# Nanobody mutants against ribosomal protein bS20

The nanobody covers a patch of bS20 made of two helical stretches and the short loop that joins them, a surface that mixes hydrophobic side chains with polar and charged ones. The target, small ribosomal subunit protein bS20, comes from an Acidobacteriota bacterium. All structures and outcomes described here are computational predictions, and none comes from an assay.

Target sequence: MANIKSAAKKARRDVKARLRNRGSRSSLKTQLKSFDALILSGNRAEALKLLPAIFGLVDRAQKTGLIHKNAANRKKSRLSIKVKKLK

Starting nanobody: QVQLQESGGGLEQPGGSLRLSCATSGVISNIVITGWYRQAPGKQRELVATFSKGGSTNYADFVEGRFTISRDNAKNTVYLQMNGLRPEDTAVYYCHALRVDYRRGAIYSYWGQGTQVTVSS

Numbering is sequential along each chain and follows no antibody scheme. All mutations are in the binder. Each mutant is made from, and compared with, the reference, meaning the best design so far.

Initially, the binder's CDR1 meets target Leu38, Ser41, Asn43 and Glu46, while CDR2 and framework Leu47 cover target Leu40 and Ser41. CDR3 lies across the helices, touching target residues from Gln31 to Leu50.

## 1. S52N and S109Q

With S52N in CDR2 and S109Q in CDR3, predicted affinity rises sharply. The original serines only graze the target, whereas Asn52 hydrogen-bonds to and packs against target Asn43, and Gln109 does the same with target Ser34. The longer amides probably reach partners that serine cannot, though their separate contributions are unknown. This mutant becomes the reference.

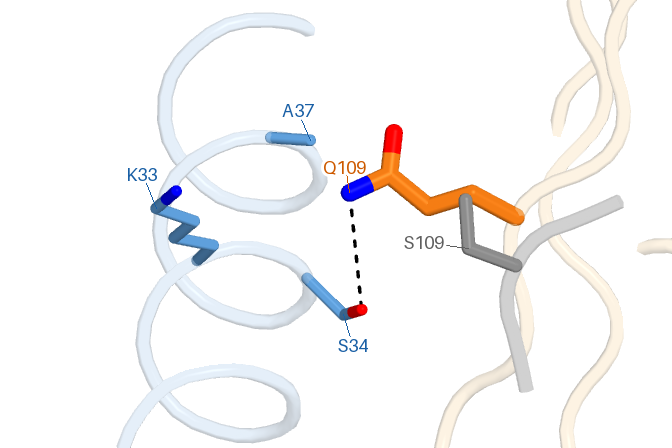
S109Q near target Lys33, Ser34 and Ala37, with the old side chain gray, the new one orange and target residues blue. These views use one predicted model apiece and draw its polar contacts as dashes; the text goes by what most predictions agree on, which may be fewer bonds.

## 2. N52I, L98M and Q109L

With N52I, L98M and Q109L applied, binding is predicted to be greatly reduced, and no reliable bound arrangement emerges. Isoleucine and leucine cannot make the side-chain hydrogen bonds to target Asn43 and Ser34, and methionine reshapes the CDR3 contact with target Ala37 and Leu38. Any of these changes could be responsible.

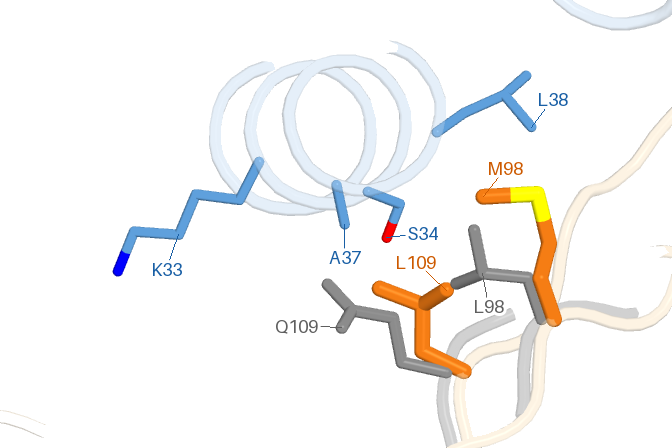
Q109L and L98M, laid onto the reference pose, near target Lys33, Ser34, Ala37 and Leu38.

## 3. V100M

With V100M in CDR3, the binder's modelled hold on the target loosens markedly. Valine and methionine both pack against target Leu50, so the contacts do not explain the loss. A compact, branched side chain may fit here better than a long, flexible one.

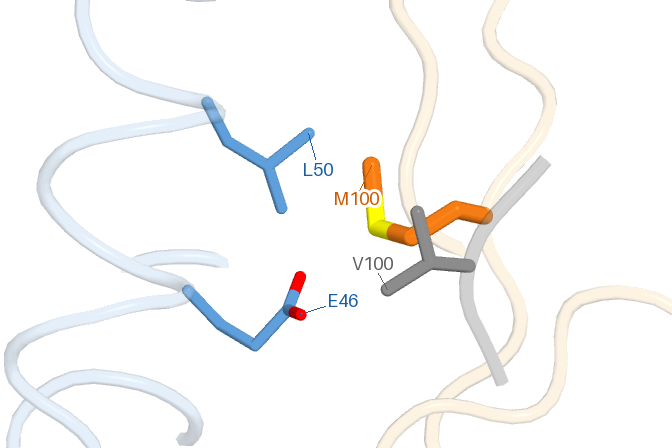
V100M beside target Glu46 and Leu50.

## 4. N58H and I107Y

Modelled here are N58H in CDR2 and I107Y in CDR3, which appear to impair binding severely, leaving its geometry uncertain. In the reference, Asn58 hydrogen-bonds to the backbone of target Leu40 and Ser41, and Ile107 rests against target Ser34, Phe35 and Leu50. Either new ring could be too bulky for its site.

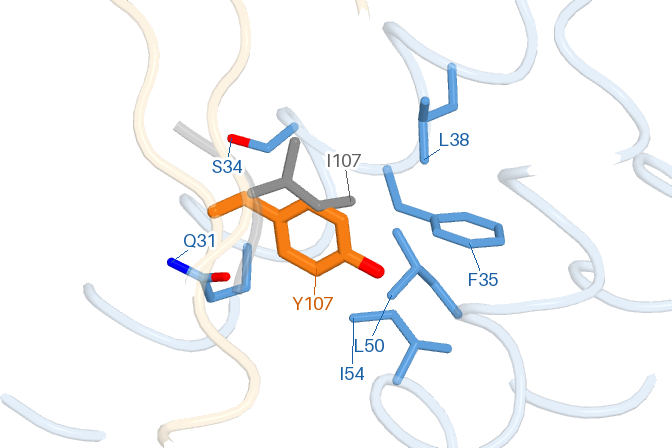
I107Y among target Gln31, Ser34, Phe35, Leu38, Leu50 and Ile54.

## 5. Q109D

For Q109D, the prediction is much weaker binding, with no dependable placement on the target. Aspartate is shorter than glutamine, is charged and cannot donate a hydrogen bond, so it may fail to engage target Ser34. Since the starting design docks with serine here, the charge itself may also be unwelcome.

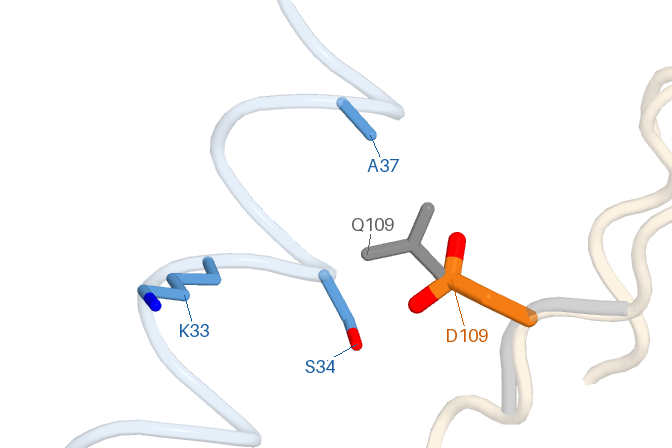
Q109D, laid onto the reference pose, near target Lys33, Ser34 and Ala37.

## 6. N52Q, L98K and Y102V

For N52Q, L98K and Y102V, the computed change in binding is a large decrease, and the complex is poorly defined. Glutamine lengthens the side chain facing target Asn43, lysine brings charge to target Ala37 and Leu38, and valine removes the CDR3 tyrosine that hydrogen-bonds to target Glu46. Their effects cannot be separated.

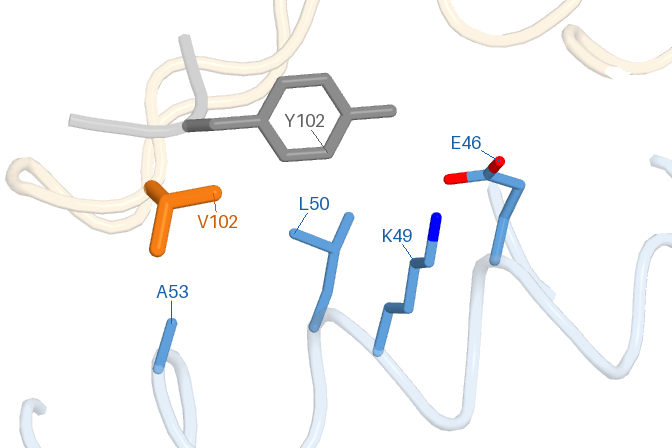
Y102V near target Glu46, Lys49, Leu50 and Ala53.

## 7. V100F and Y108L

With V100F and Y108L in CDR3, predicted affinity falls steeply and no convincing complex forms. Phenylalanine may crowd target Leu50, consistent with the methionine result. Tyr108 has no persistent target contact, but its replacement could also contribute.

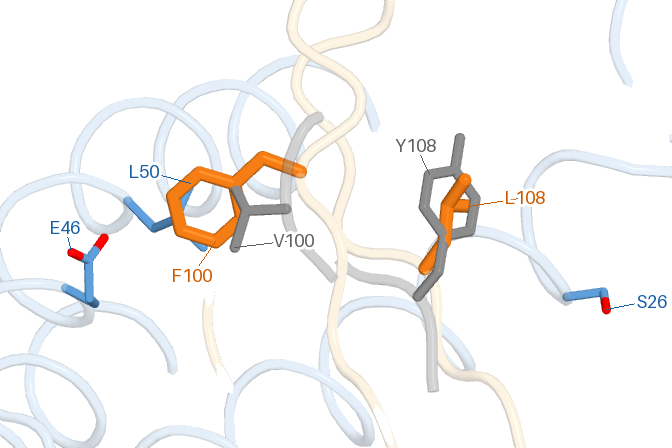
V100F and Y108L with target Ser26, Glu46 and Leu50.

## 8. I107P

With I107P applied, binding is expected to be strongly reduced. Proline lacks a backbone NH, and the main-chain hydrogen bond shifts from target Gln31 to Ser34. The ring still touches target Ser34 and Phe35 but exchanges Leu50 for Ile54. Binder Gln109 also loses its hydrogen bond and Tyr102 its packing against target Glu46, suggesting that CDR3 is displaced.

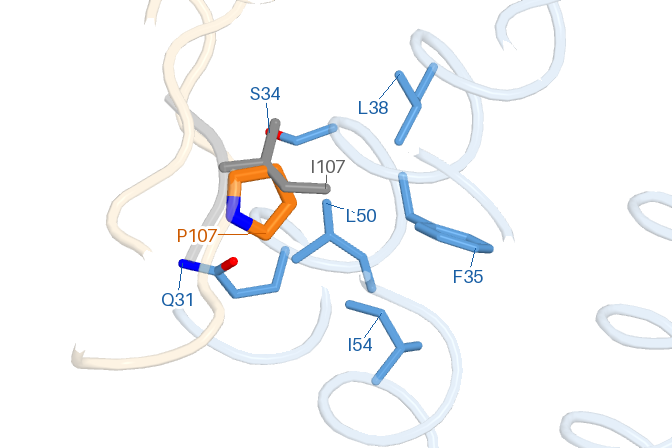
I107P among target Gln31, Ser34, Phe35, Leu38, Leu50 and Ile54.

## 9. Y108Q

With Y108Q, the predicted hold on the target loosens. Neither side chain touches the target consistently, so direct contacts offer no explanation. The tyrosine may help support the shape of CDR3.

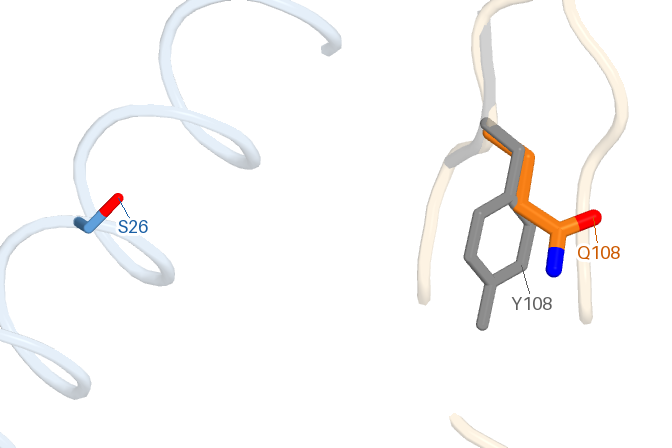
Y108Q with target Ser26.

## 10. I33E

The mutation modelled here is I33E in CDR1, and it appears to enhance binding. Isoleucine packs against target Leu38, Ser41 and Asn43, whereas glutamate hydrogen-bonds to Ser41 and Asn43, probably a better match for these polar residues. Binder Val32 gains a backbone hydrogen bond to target Asn43 and Leu47 reaches target Ser41, although Thr50 loses its bond to the Ser41 backbone. This mutant becomes the reference.

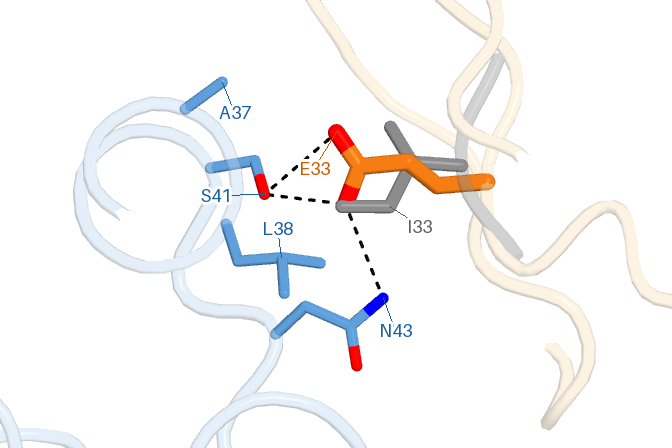
I33E near target Ala37, Leu38, Ser41 and Asn43.

## 11. I107S

For I107S, the prediction is far weaker binding. Serine keeps the backbone bond to target Gln31 and adds hydrogen bonds to Gln31 and Ser34, but no longer packs against Ser34, Phe35 or Leu50. Binder Val100 also loses touch with target Leu50. The new polar contacts evidently do not compensate for uncovering this hydrophobic patch.

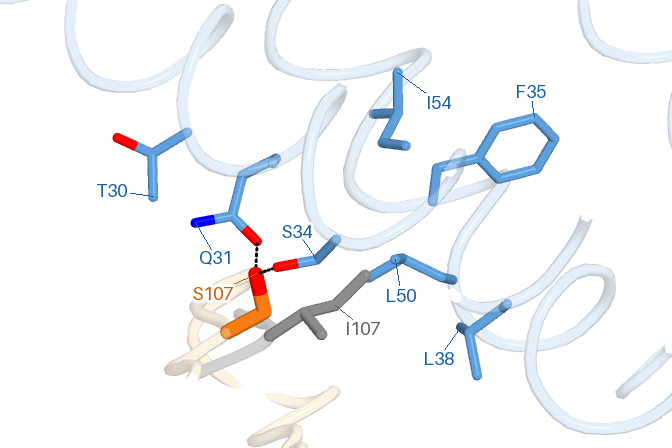
I107S among target Thr30, Gln31, Ser34, Phe35, Leu38, Leu50 and Ile54.

## 12. L98T

For L98T, computed binding shows a large decrease. Leucine covers target Ala37 and Leu38, while the shorter, more polar threonine makes no lasting contact. Binder Leu47 also disengages from target Leu40 and Ser41, and Val32 loses its bond to target Asn43. Leu98 thus seems to help seat the wider interface.

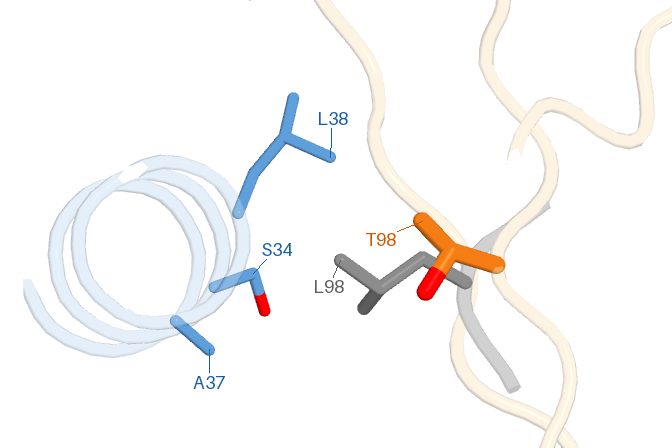
L98T near target Ser34, Ala37 and Leu38.

## 13. L98Q and Y102D

With L98Q and Y102D, predicted affinity drops sharply, and the binder's position becomes uncertain. Glutamine puts a polar group against target Ala37 and Leu38, and aspartate replaces a hydrogen-bond donor with a negative charge near target Glu46. Both are plausible causes.

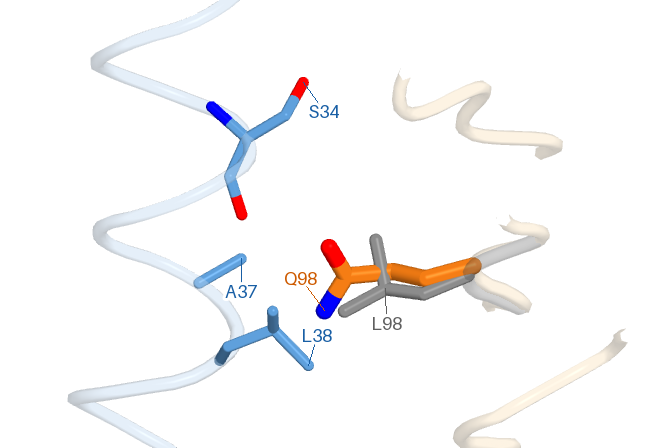
L98Q, laid onto the reference pose, near target Ser34, Ala37 and Leu38.

## 14. V32I

With V32I applied in CDR1, predicted binding is roughly maintained. Isoleucine still packs against target Glu46 and also reaches Leu38, but the backbone bond to target Asn43 disappears. Binder Tyr102 gains contact with target Leu50, while Leu47 leaves target Ser41. Gains and losses seem to balance, and the reference keeps valine.

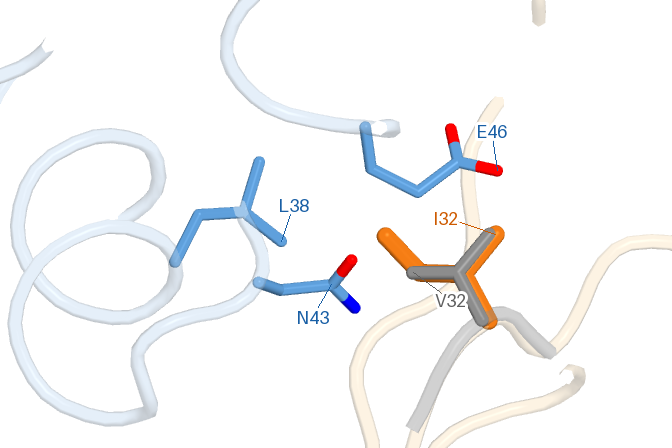
V32I near target Leu38, Asn43 and Glu46.

## 15. V32T, G105S and I107L

With V32T, G105S and I107L, the modelled hold on the target loosens. Thr32 hydrogen-bonds to target Asn43 and Glu46, Ser105 only brushes target Gln31 and Ala53, as glycine does, and Leu107 keeps the partners of isoleucine. Binder Leu47 loses contact with target Ser41, but the contacts do not clearly account for the decline.

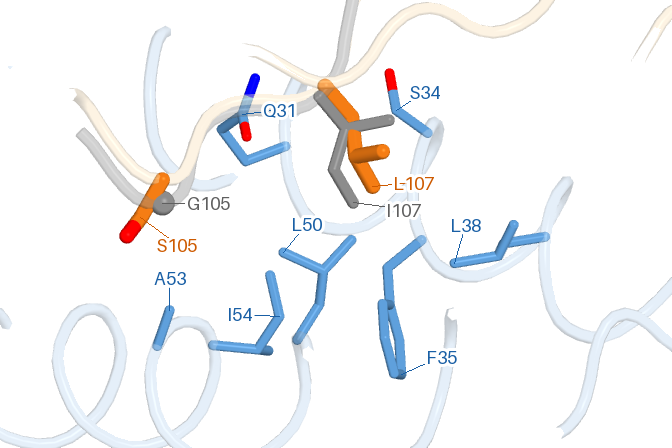
I107L and G105S near target Gln31, Ser34, Phe35, Leu38, Leu50, Ala53 and Ile54.

## 16. Y102F and G105S

Modelled here are Y102F and G105S, which appear to impair binding greatly, with no trustworthy docked structure. Phenylalanine lacks the hydroxyl that bonds to target Glu46. The previous mutant docks despite G105S, which points toward the missing hydroxyl, although Y102F is not tested alone.

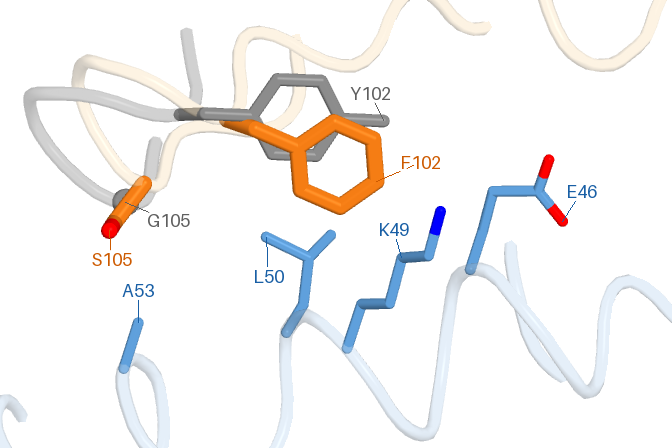
Y102F and G105S near target Glu46, Lys49, Leu50 and Ala53.

## 17. E33T, G105K and A106L

For E33T, G105K and A106L, the prediction is stronger binding. Thr33 keeps a hydrogen bond to target Asn43 and packs against Ser41. In CDR3, Lys105 rests on target Ala53 and Leu106 on target Gln31, where the smaller originals make only glancing contact.

CDR2 also adjusts: Thr50 and Asn52 gain hydrogen bonds to the backbone of target Ser41, and Asn58 moves its bond from there to the Leu40 backbone. Broader coverage and better pairing with the target backbone may both help, but no single mutation can be credited. This mutant becomes the reference.

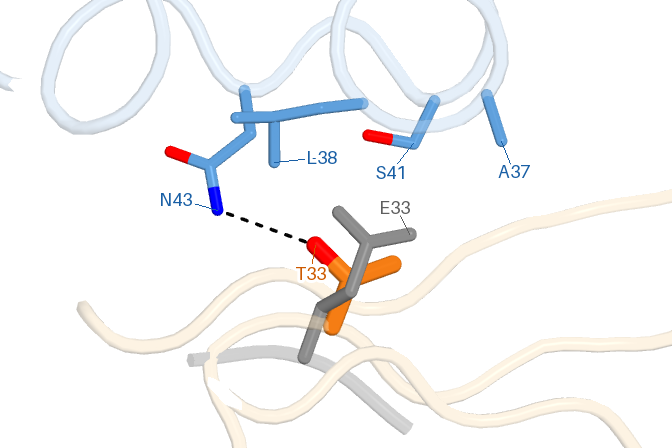
E33T near target Ala37, Leu38, Ser41 and Asn43.

## 18. N52R and I107A

For N52R and I107A, the computed result is a large decrease in binding. Arg52 keeps the bond to the target's Ser41 backbone and extends its packing to Gly42. Ala107 loses target Gln31, Phe35 and Leu50, retaining only Ser34, and the hydrogen bonds of binder Val32, Thr50 and Asn58 disappear. The lost hydrophobic packing echoes I107S, though arginine may share responsibility.

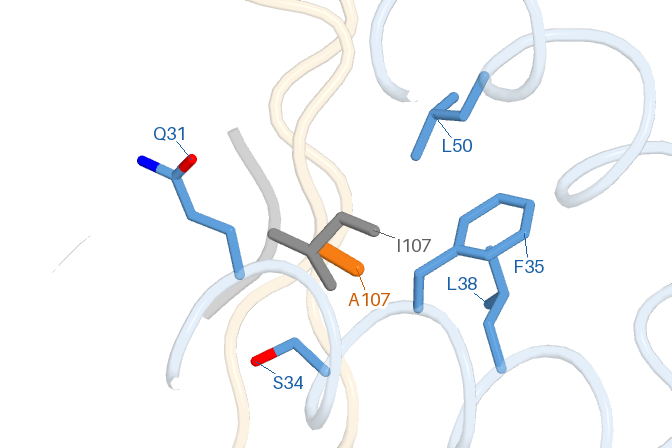
I107A among target Gln31, Ser34, Phe35, Leu38 and Leu50.

## 19. V32M

With V32M, predicted affinity falls. Methionine preserves both the backbone bond to target Asn43 and the packing against Glu46, so the contacts leave this unexplained. Its flexibility may be a cost that valine and isoleucine avoid.

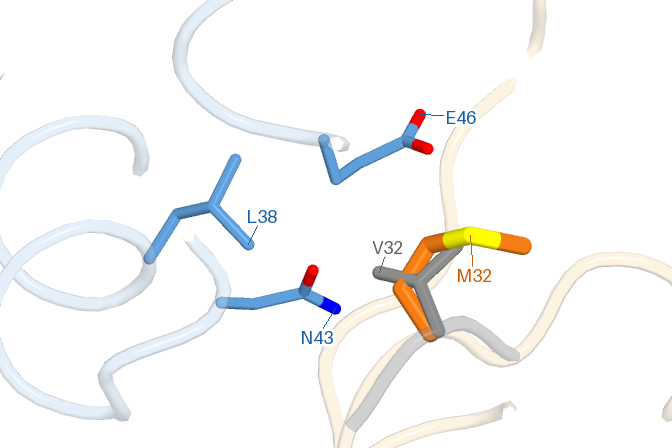
V32M near target Leu38, Asn43 and Glu46.

## The best design and what the target favors

The best design is mutant 17, which differs from the start by I33T, S52N, G105K, A106L and S109Q. It is predicted to bind far better than the starting nanobody, with a confidently modelled interface.

Final nanobody: QVQLQESGGGLEQPGGSLRLSCATSGVISNIVTTGWYRQAPGKQRELVATFNKGGSTNYADFVEGRFTISRDNAKNTVYLQMNGLRPEDTAVYYCHALRVDYRRKLIYQYWGQGTQVTVSS

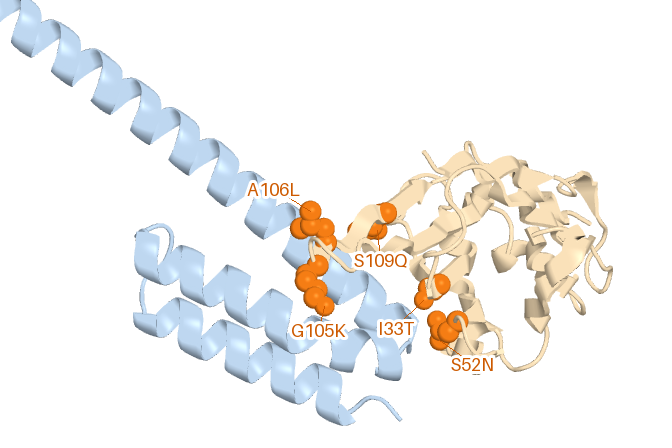
The whole final complex, with the target pale blue, the binder pale orange and side chains that differ from the start as orange spheres.

On the target's helices, the predictions favor branched aliphatic side chains of closely matched size: binder Leu98 on target Ala37 and Leu38, Val100 on target Leu50, and Ile107 on target Phe35 and Leu50, with its backbone bonded to Gln31. Binder Lys105 and Leu106 extend this coverage to target Ala53 and Gln31, though their individual value is unresolved.

Around this core, the predictions favor hydrogen bonding. Binder position 33 suits a polar residue, threonine or glutamate, facing target Ser41 and Asn43. Binder Thr50, Asn52 and Asn58 pair with the target backbone at Leu40 and Ser41, Tyr102 with target Glu46, and Gln109 with target Ser34. Position 32 accepts valine or isoleucine, and Tyr108 appears worth keeping despite its lack of steady contact.

The predictions disfavor small or polar replacements at binder positions 98 and 107, proline at 107, larger side chains at 100, methionine at 32 and aspartate at 109. Removing the Tyr102 hydroxyl also looks costly, although that evidence comes only from combined mutations.